Minibinder design against a Symbiopectobacterium metallophosphoesterase

A phenylalanine sits on a strand in the middle of this binding site, among leucines and valines, with histidine-bearing loops nearby. The target is a metallophosphoesterase from an unclassified Symbiopectobacterium, possibly a single domain of it, and the binder has 68 residues. All structures and outcomes here are computed predictions, untested by experiment.

Target sequence: MAELQVPWRVTLGNHDDRAAFLHAFPALADEHGFIQNVTNLGDHCVILLDSLQNGDVARNLCSTRLQWLEGQLRRAQDKAVLLFLHHPPMPIGLPSLDEVRLAPGAADALHQCCLRYGNVRHIAAGHVHRPASGNWRGITFTTVRGTNHQSALRFVPGFDISQETPQYAIFWVTAQGHIVHFNDVPVS

Starting binder: MLTQKEFNKLSIQEQIDVIDKIIKKSVELSDGSDDVIEYMVISEKSKKILIFPFPLDKNGIKILQEVF

That phenylalanine is target F84, initially touched by binder M40, F52 and P53. The binder's first strand pairs with the backbone of target P7 to T11, and its second with target A169 to V173. Its second helix lies over target Y168 and V185. Mutations always refer to the binder, and each variant is built on and compared with the best design so far.

K47G+F54K scores above the starting design and is carried forward. In the second strand, K47 only grazes target L41 and V173, so glycine gives up little. F54 rests against target T147, while the lysine reaches both G146 and T147 and hydrogen-bonds to the latter. A flexible chain with a polar tip plausibly suits this loop, though either mutation could account for the gain.

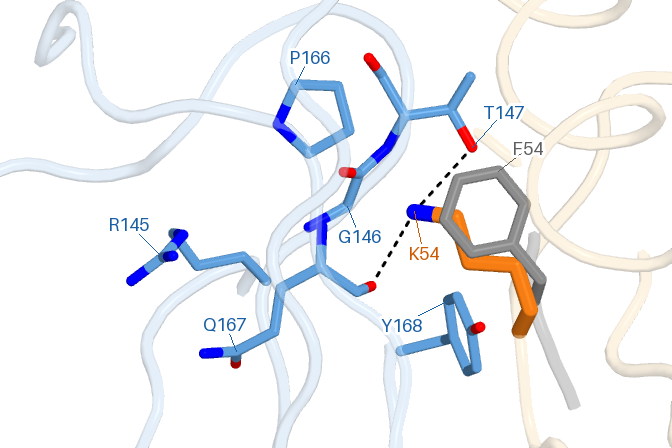
F54K beside target G146, T147 and Y168, with the old side chain gray, the new one orange and target residues blue. In every panel, a dashed line is a polar contact in that particular model; the discussion ignores those that don't recur across predictions.

L50I+F68M is predicted to weaken binding and is dropped. Either residue at strand position 50 only brushes target I170 and F171. At the binder's C terminus, F68 covers target V6, P7 and W8, whereas methionine keeps only W8. Losing the broad aromatic face is the likelier cost, although a backbone bond from binder V36 to target G13 also disappears.

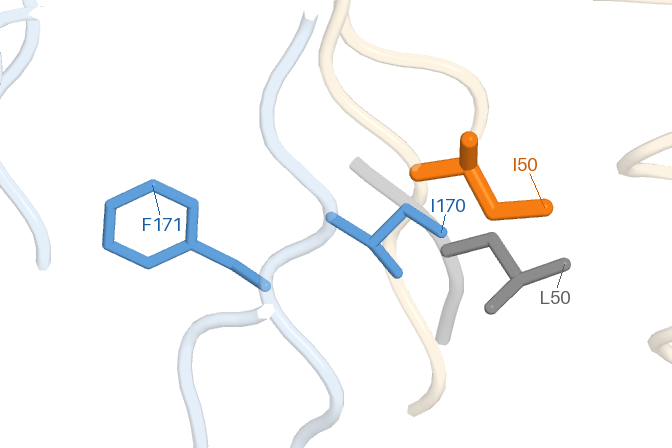
L50I beside target I170 and F171.

M40L+P53Q is expected to help, and both mutations stay. In the first strand, leucine retains the backbone bond to target R9 and the hydrophobic contact with L48 and F84, while giving up V46. In the second, P53 has no persistent contact in the best design so far. Glutamine meets target F84, hydrogen-bonds to the backbone of A125 and pairs with A169. Unlike proline, it has a backbone NH to offer a neighboring strand, which may explain the improvement.

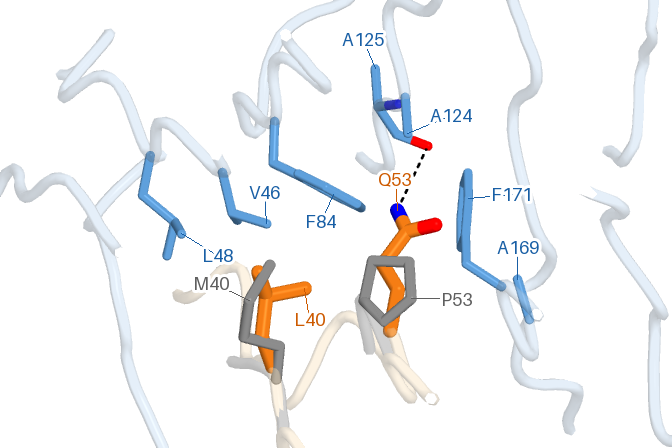
M40L and P53Q around target L48, F84, A125 and A169.

S30Y+K48I scores below the best design so far and is set aside. Loop residue S30 hydrogen-bonds to target N148, and strand residue K48 lies against target W172. Neither replacement finds a lasting partner, and the binder moves on the target. That movement makes it hard to separate the fit of these side chains from their placement.

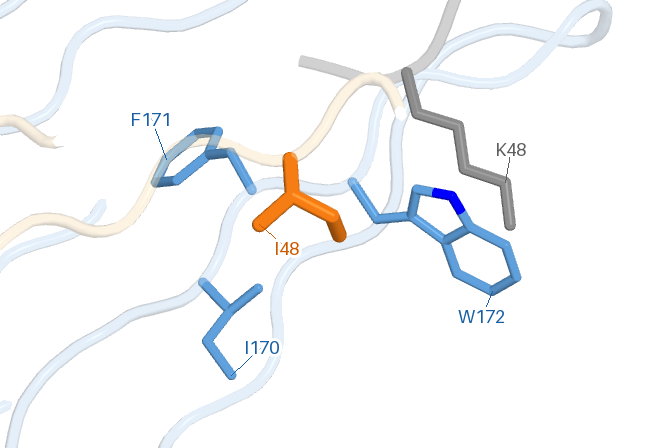
K48I near target I170, F171 and W172, with the old binder overlaid on the new pose.

D35N+E38I is expected to hurt and is not kept. Loop residue D35 bonds to target N14, H129 and T147; asparagine keeps H129 and T147 and turns toward N148 and H149. In the first strand, E38 pairs with target T11 and hydrogen-bonds to H86. Isoleucine has no polar group for that histidine, and it ends up at target Y168 and A169 as the binder slides. The strand seems to have lost an anchor.

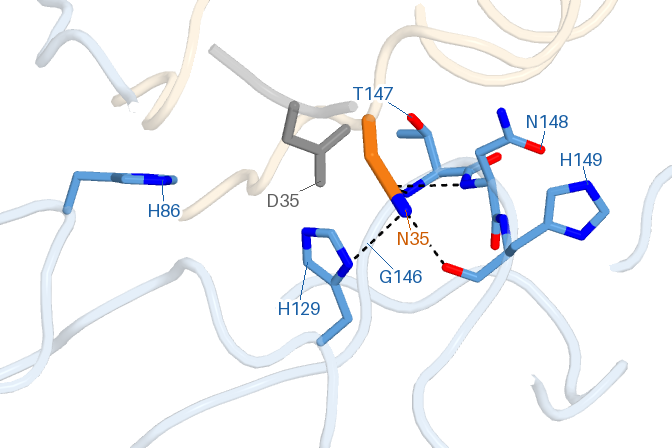
D35N among target H129, T147, N148 and H149.

F7M+D57N scores far below the best design so far and is discarded. In the first helix, F7 leans on target P7, a common pairing of an aromatic ring with proline. Loop residue D57 hydrogen-bonds to target N148. Neither new residue holds on to the target, and the binder docks differently. Two lost contacts may not fully explain so large a change.

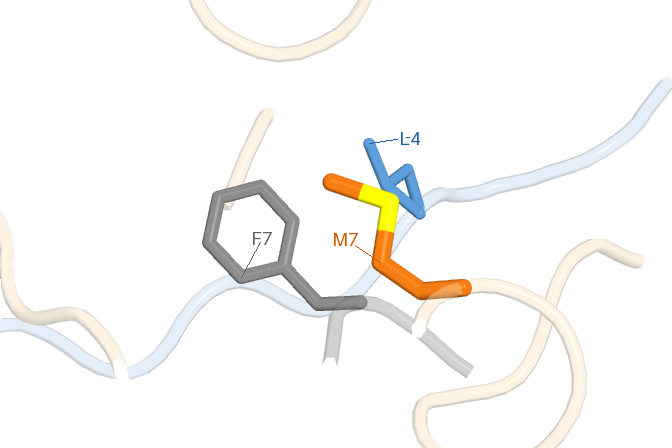
F7M near target L4, with the old binder overlaid on the new pose.

With S33L+L50T, binding is predicted to weaken, so neither mutation is retained. The backbone of loop residue S33 bonds to target N148, which leucine merely skims. L50, by now against target W172, becomes a smaller, polar threonine that lies loosely near target P7 to R9 and T39 in a different binding arrangement. Less hydrophobic surface on the second strand may contribute.

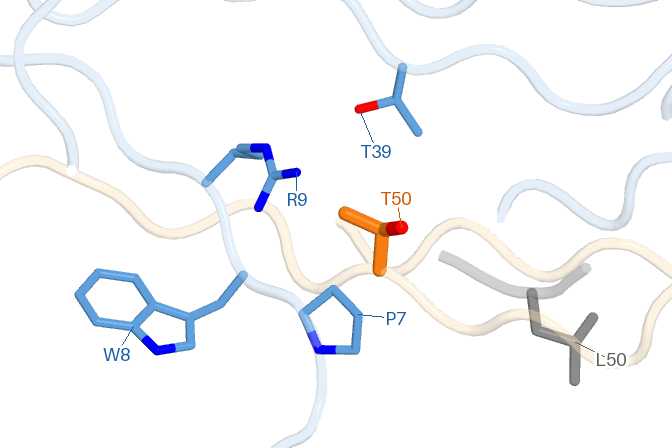
L50T near target P7, W8, R9 and T39, with the old binder overlaid on the new pose.

T3L+D35Y is expected to hurt badly and is dropped. Near the N terminus, T3 has only slight contact with target Q5 and P7, and leucine has none that lasts. Tyrosine gives up the bonds of D35 to target N14, H129 and T147 for a glancing touch on T147. The binder is displaced, and its V36 loses target G13 and N14. The ring may be too bulky for this polar junction.

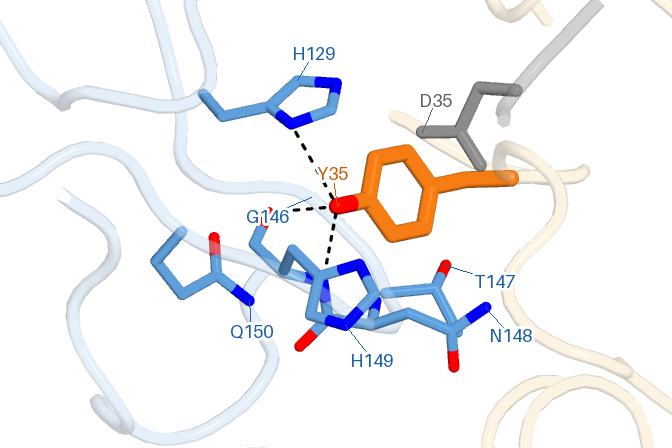
D35Y near target H129, T147 and N148, with the old binder overlaid on the new pose.

V36S+E38Q+I51H scores above the best design so far and replaces it. Loop residue 36 keeps its backbone bond to target G13 and trades contact with N14 for a backbone bond to H86. Q38 preserves the bonds to target T11 and H86 and lies against both, so a negative charge appears unnecessary here. In the second strand, I51 pairs with target F171, whereas histidine pairs with A169 and meets F84 as the binder repositions. Binder D35 loses its bonds to target H129 and T147, which suggests they are dispensable. The gain cannot be assigned to one mutation.

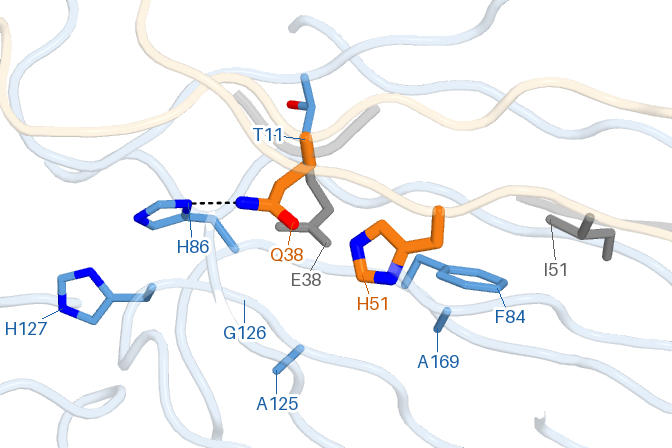
E38Q and I51H with target T11, F84, H86 and A169.

I23W+V41W is predicted to weaken binding sharply and is not adopted. In the second helix, I23 nestles against target P166, Y168 and V185, but tryptophan holds none of them and the binder shifts. Strand position 41 touches target P7 and W8 with either side chain. Excess bulk at 23 is therefore the more likely cause, though it is not tried alone.

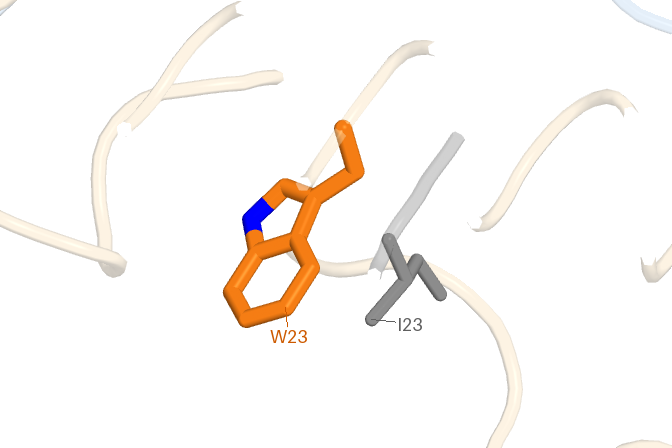
I23W, with the old binder overlaid on the new pose and no target residue close enough to draw.

S30Y+K48I+L50F+K54M is predicted to strengthen binding, and all four mutations are carried forward. Y30 settles against target N148, which serine now only grazes. Along the second strand, I48 keeps the lysine's contacts with target I170 and W172, and F50 adds Y168 to the leucine's contact with I170. M54 stays on target T147, so a charged tip is evidently not required there. Nonpolar side chains plausibly suit the hydrophobic face from target Y168 to W172. S30Y+K48I scores lower on its own in an earlier design, so its effect appears to depend on the accompanying mutations or the intervening repositioning.

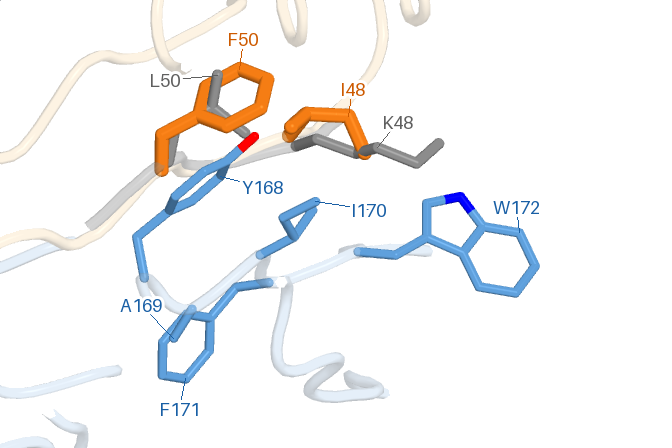
K48I and L50F along target Y168, I170 and W172.

L2Y+Q4P scores about level with the best design so far, which stays in place. L2 hardly reaches target P7, and tyrosine finds no regular partner. At the start of the first helix, proline loses the backbone bond from Q4 to target Q5 and lies against Q5 and V6 instead of Q5 and P7. This end of the binder seems to tolerate some change.

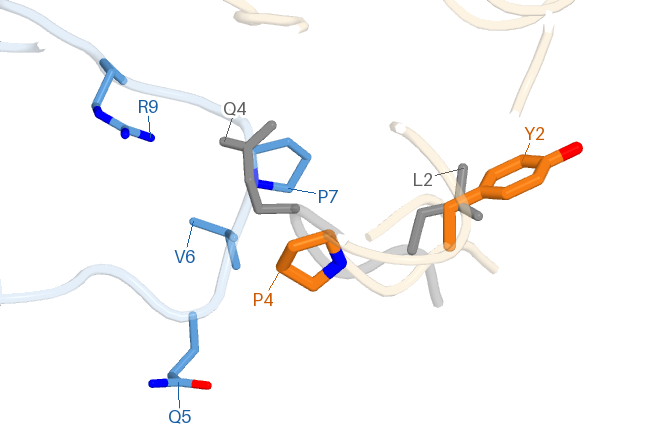
L2Y and Q4P near target Q5, V6 and P7.

I19M+K24T leaves predicted binding essentially unchanged and is not kept. Both positions are in the second helix. Methionine rests against target Y168 as isoleucine does, and threonine exchanges the lysine's contact with target V185 for V187. Gains at target Y168 and N183 may offset losses at D17, A24 and F25.

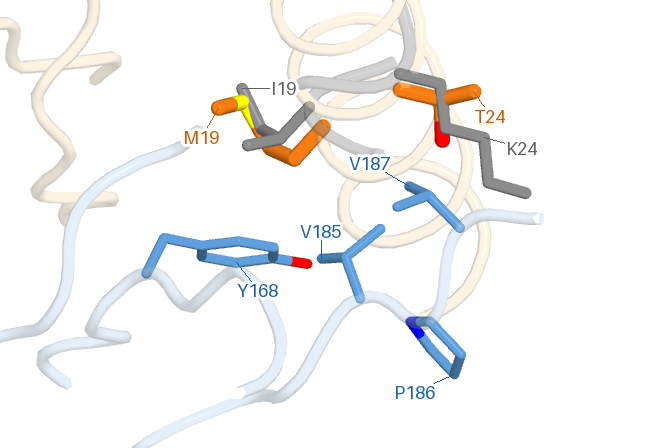
I19M and K24T beside target Y168, V185 and V187.

Q4L+Q38I scores far below the best design so far and is discarded. Leucine loses the backbone bond to target Q5 and only skims Q5 to P7. I38 leaves target T11 and H86 for T147, Y168 and A169, and the binder sits in a different arrangement. Since Q4P loses the same Q5 bond without evident cost, and E38I brings a similar relocation, position 38 is the stronger suspect.

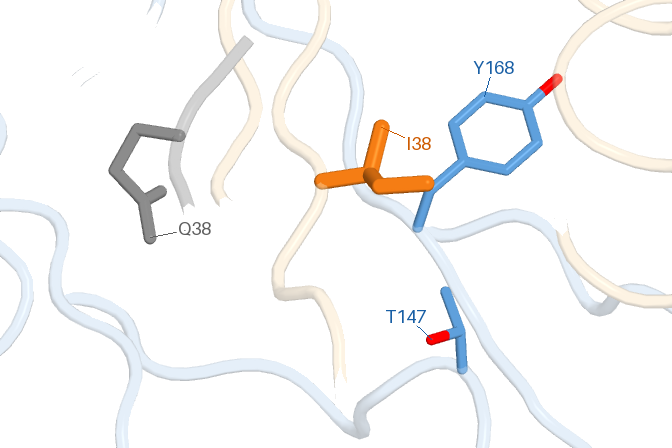
Q38I near target T147 and Y168, with the old binder overlaid on the new pose.

Q38W+Y39W is expected to hurt and is dropped. W38 keeps the bonds to target T11 and H86 and extends to G126, V144 and G146. Next along the strand, W39 adds target W8 to the tyrosine's contact with V10. However, binder Q53 loses target G126 and H127, so the large ring at 38 may crowd it out. A bond to H86 is apparently not enough by itself.

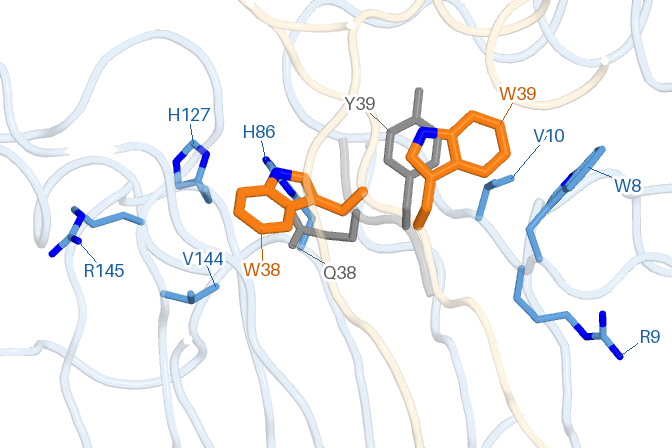
Q38W and Y39W among target W8, V10, H86 and V144.

L2D+V27I+Y39Q+I42F is predicted to weaken binding and is not retained. Position 2 loses its faint touch on target P7. In the second helix, I27 keeps target T147 but swaps V187 for P166, while Q39 still meets target V10. At the end of the first strand, I42 pairs with target P7 and rests on T39 and L41; phenylalanine loses that pairing and lies against R9, T39 and V46. Binder Q53 also loses its backbone pairing with target T147. Weaker backbone bonding is a plausible cause, but no single mutation can be blamed.

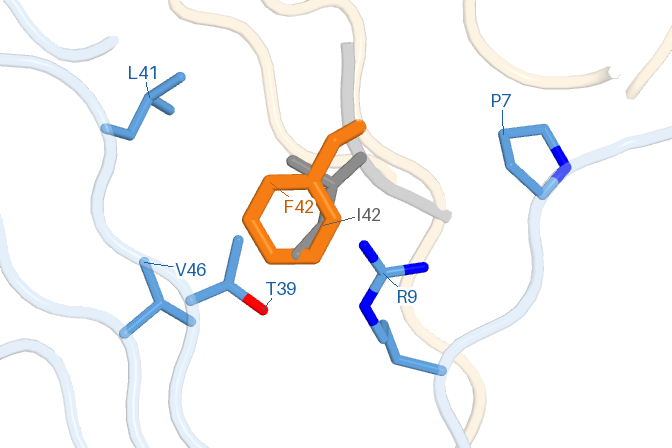
I42F among target P7, R9, T39, L41 and V46.

The best design overall comes from the S30Y+K48I+L50F+K54M variant. Relative to the start it carries S30Y+V36S+E38Q+M40L+K47G+K48I+L50F+I51H+P53Q+F54M. It scores far above the starting design, and its interface is predicted with confidence.

Final binder: MLTQKEFNKLSIQEQIDVIDKIIKKSVELYDGSDDSIQYLVISEKSGIIFHFQMPLDKNGIKILQEVF

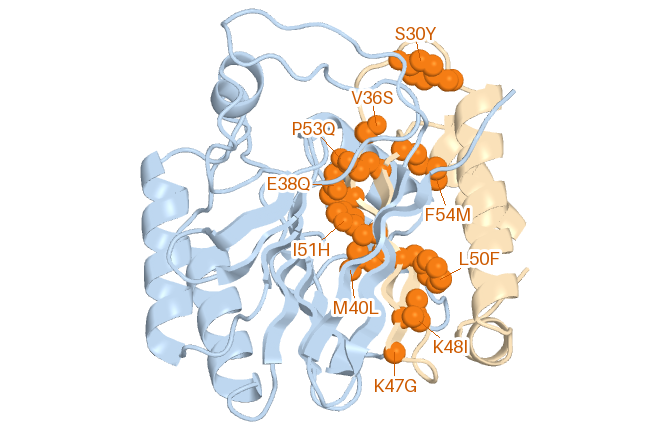
The final complex, with the target pale blue, the binder pale orange and side chains that differ from the start as orange spheres.

The predictions favor a binder that pairs one strand with target P7 to T11 and another with target A169 to V173. On the first, they favor a moderately sized polar residue such as Q38 for target H86, and aliphatic L40 and I42 for target L48, F84 and L41. On the second, they favor hydrophobic I48, I49 and F50 against target Y168 to W172, H51 beside target F84, and Q53 bonding to the backbone around target H127 and V144 to T147. Around these strands, the preferred design keeps compact aliphatic I23 and V27 near target V185 and V187, and aromatic F7 and F68 at target P7 and W8. Because mutations always come in groups, these preferences are inferences. The predictions argue against isoleucine at binder position 38, large rings at 23, 35, 38 and 42, and changes that disturb the backbone pairing or strip aromatic cover from target P7.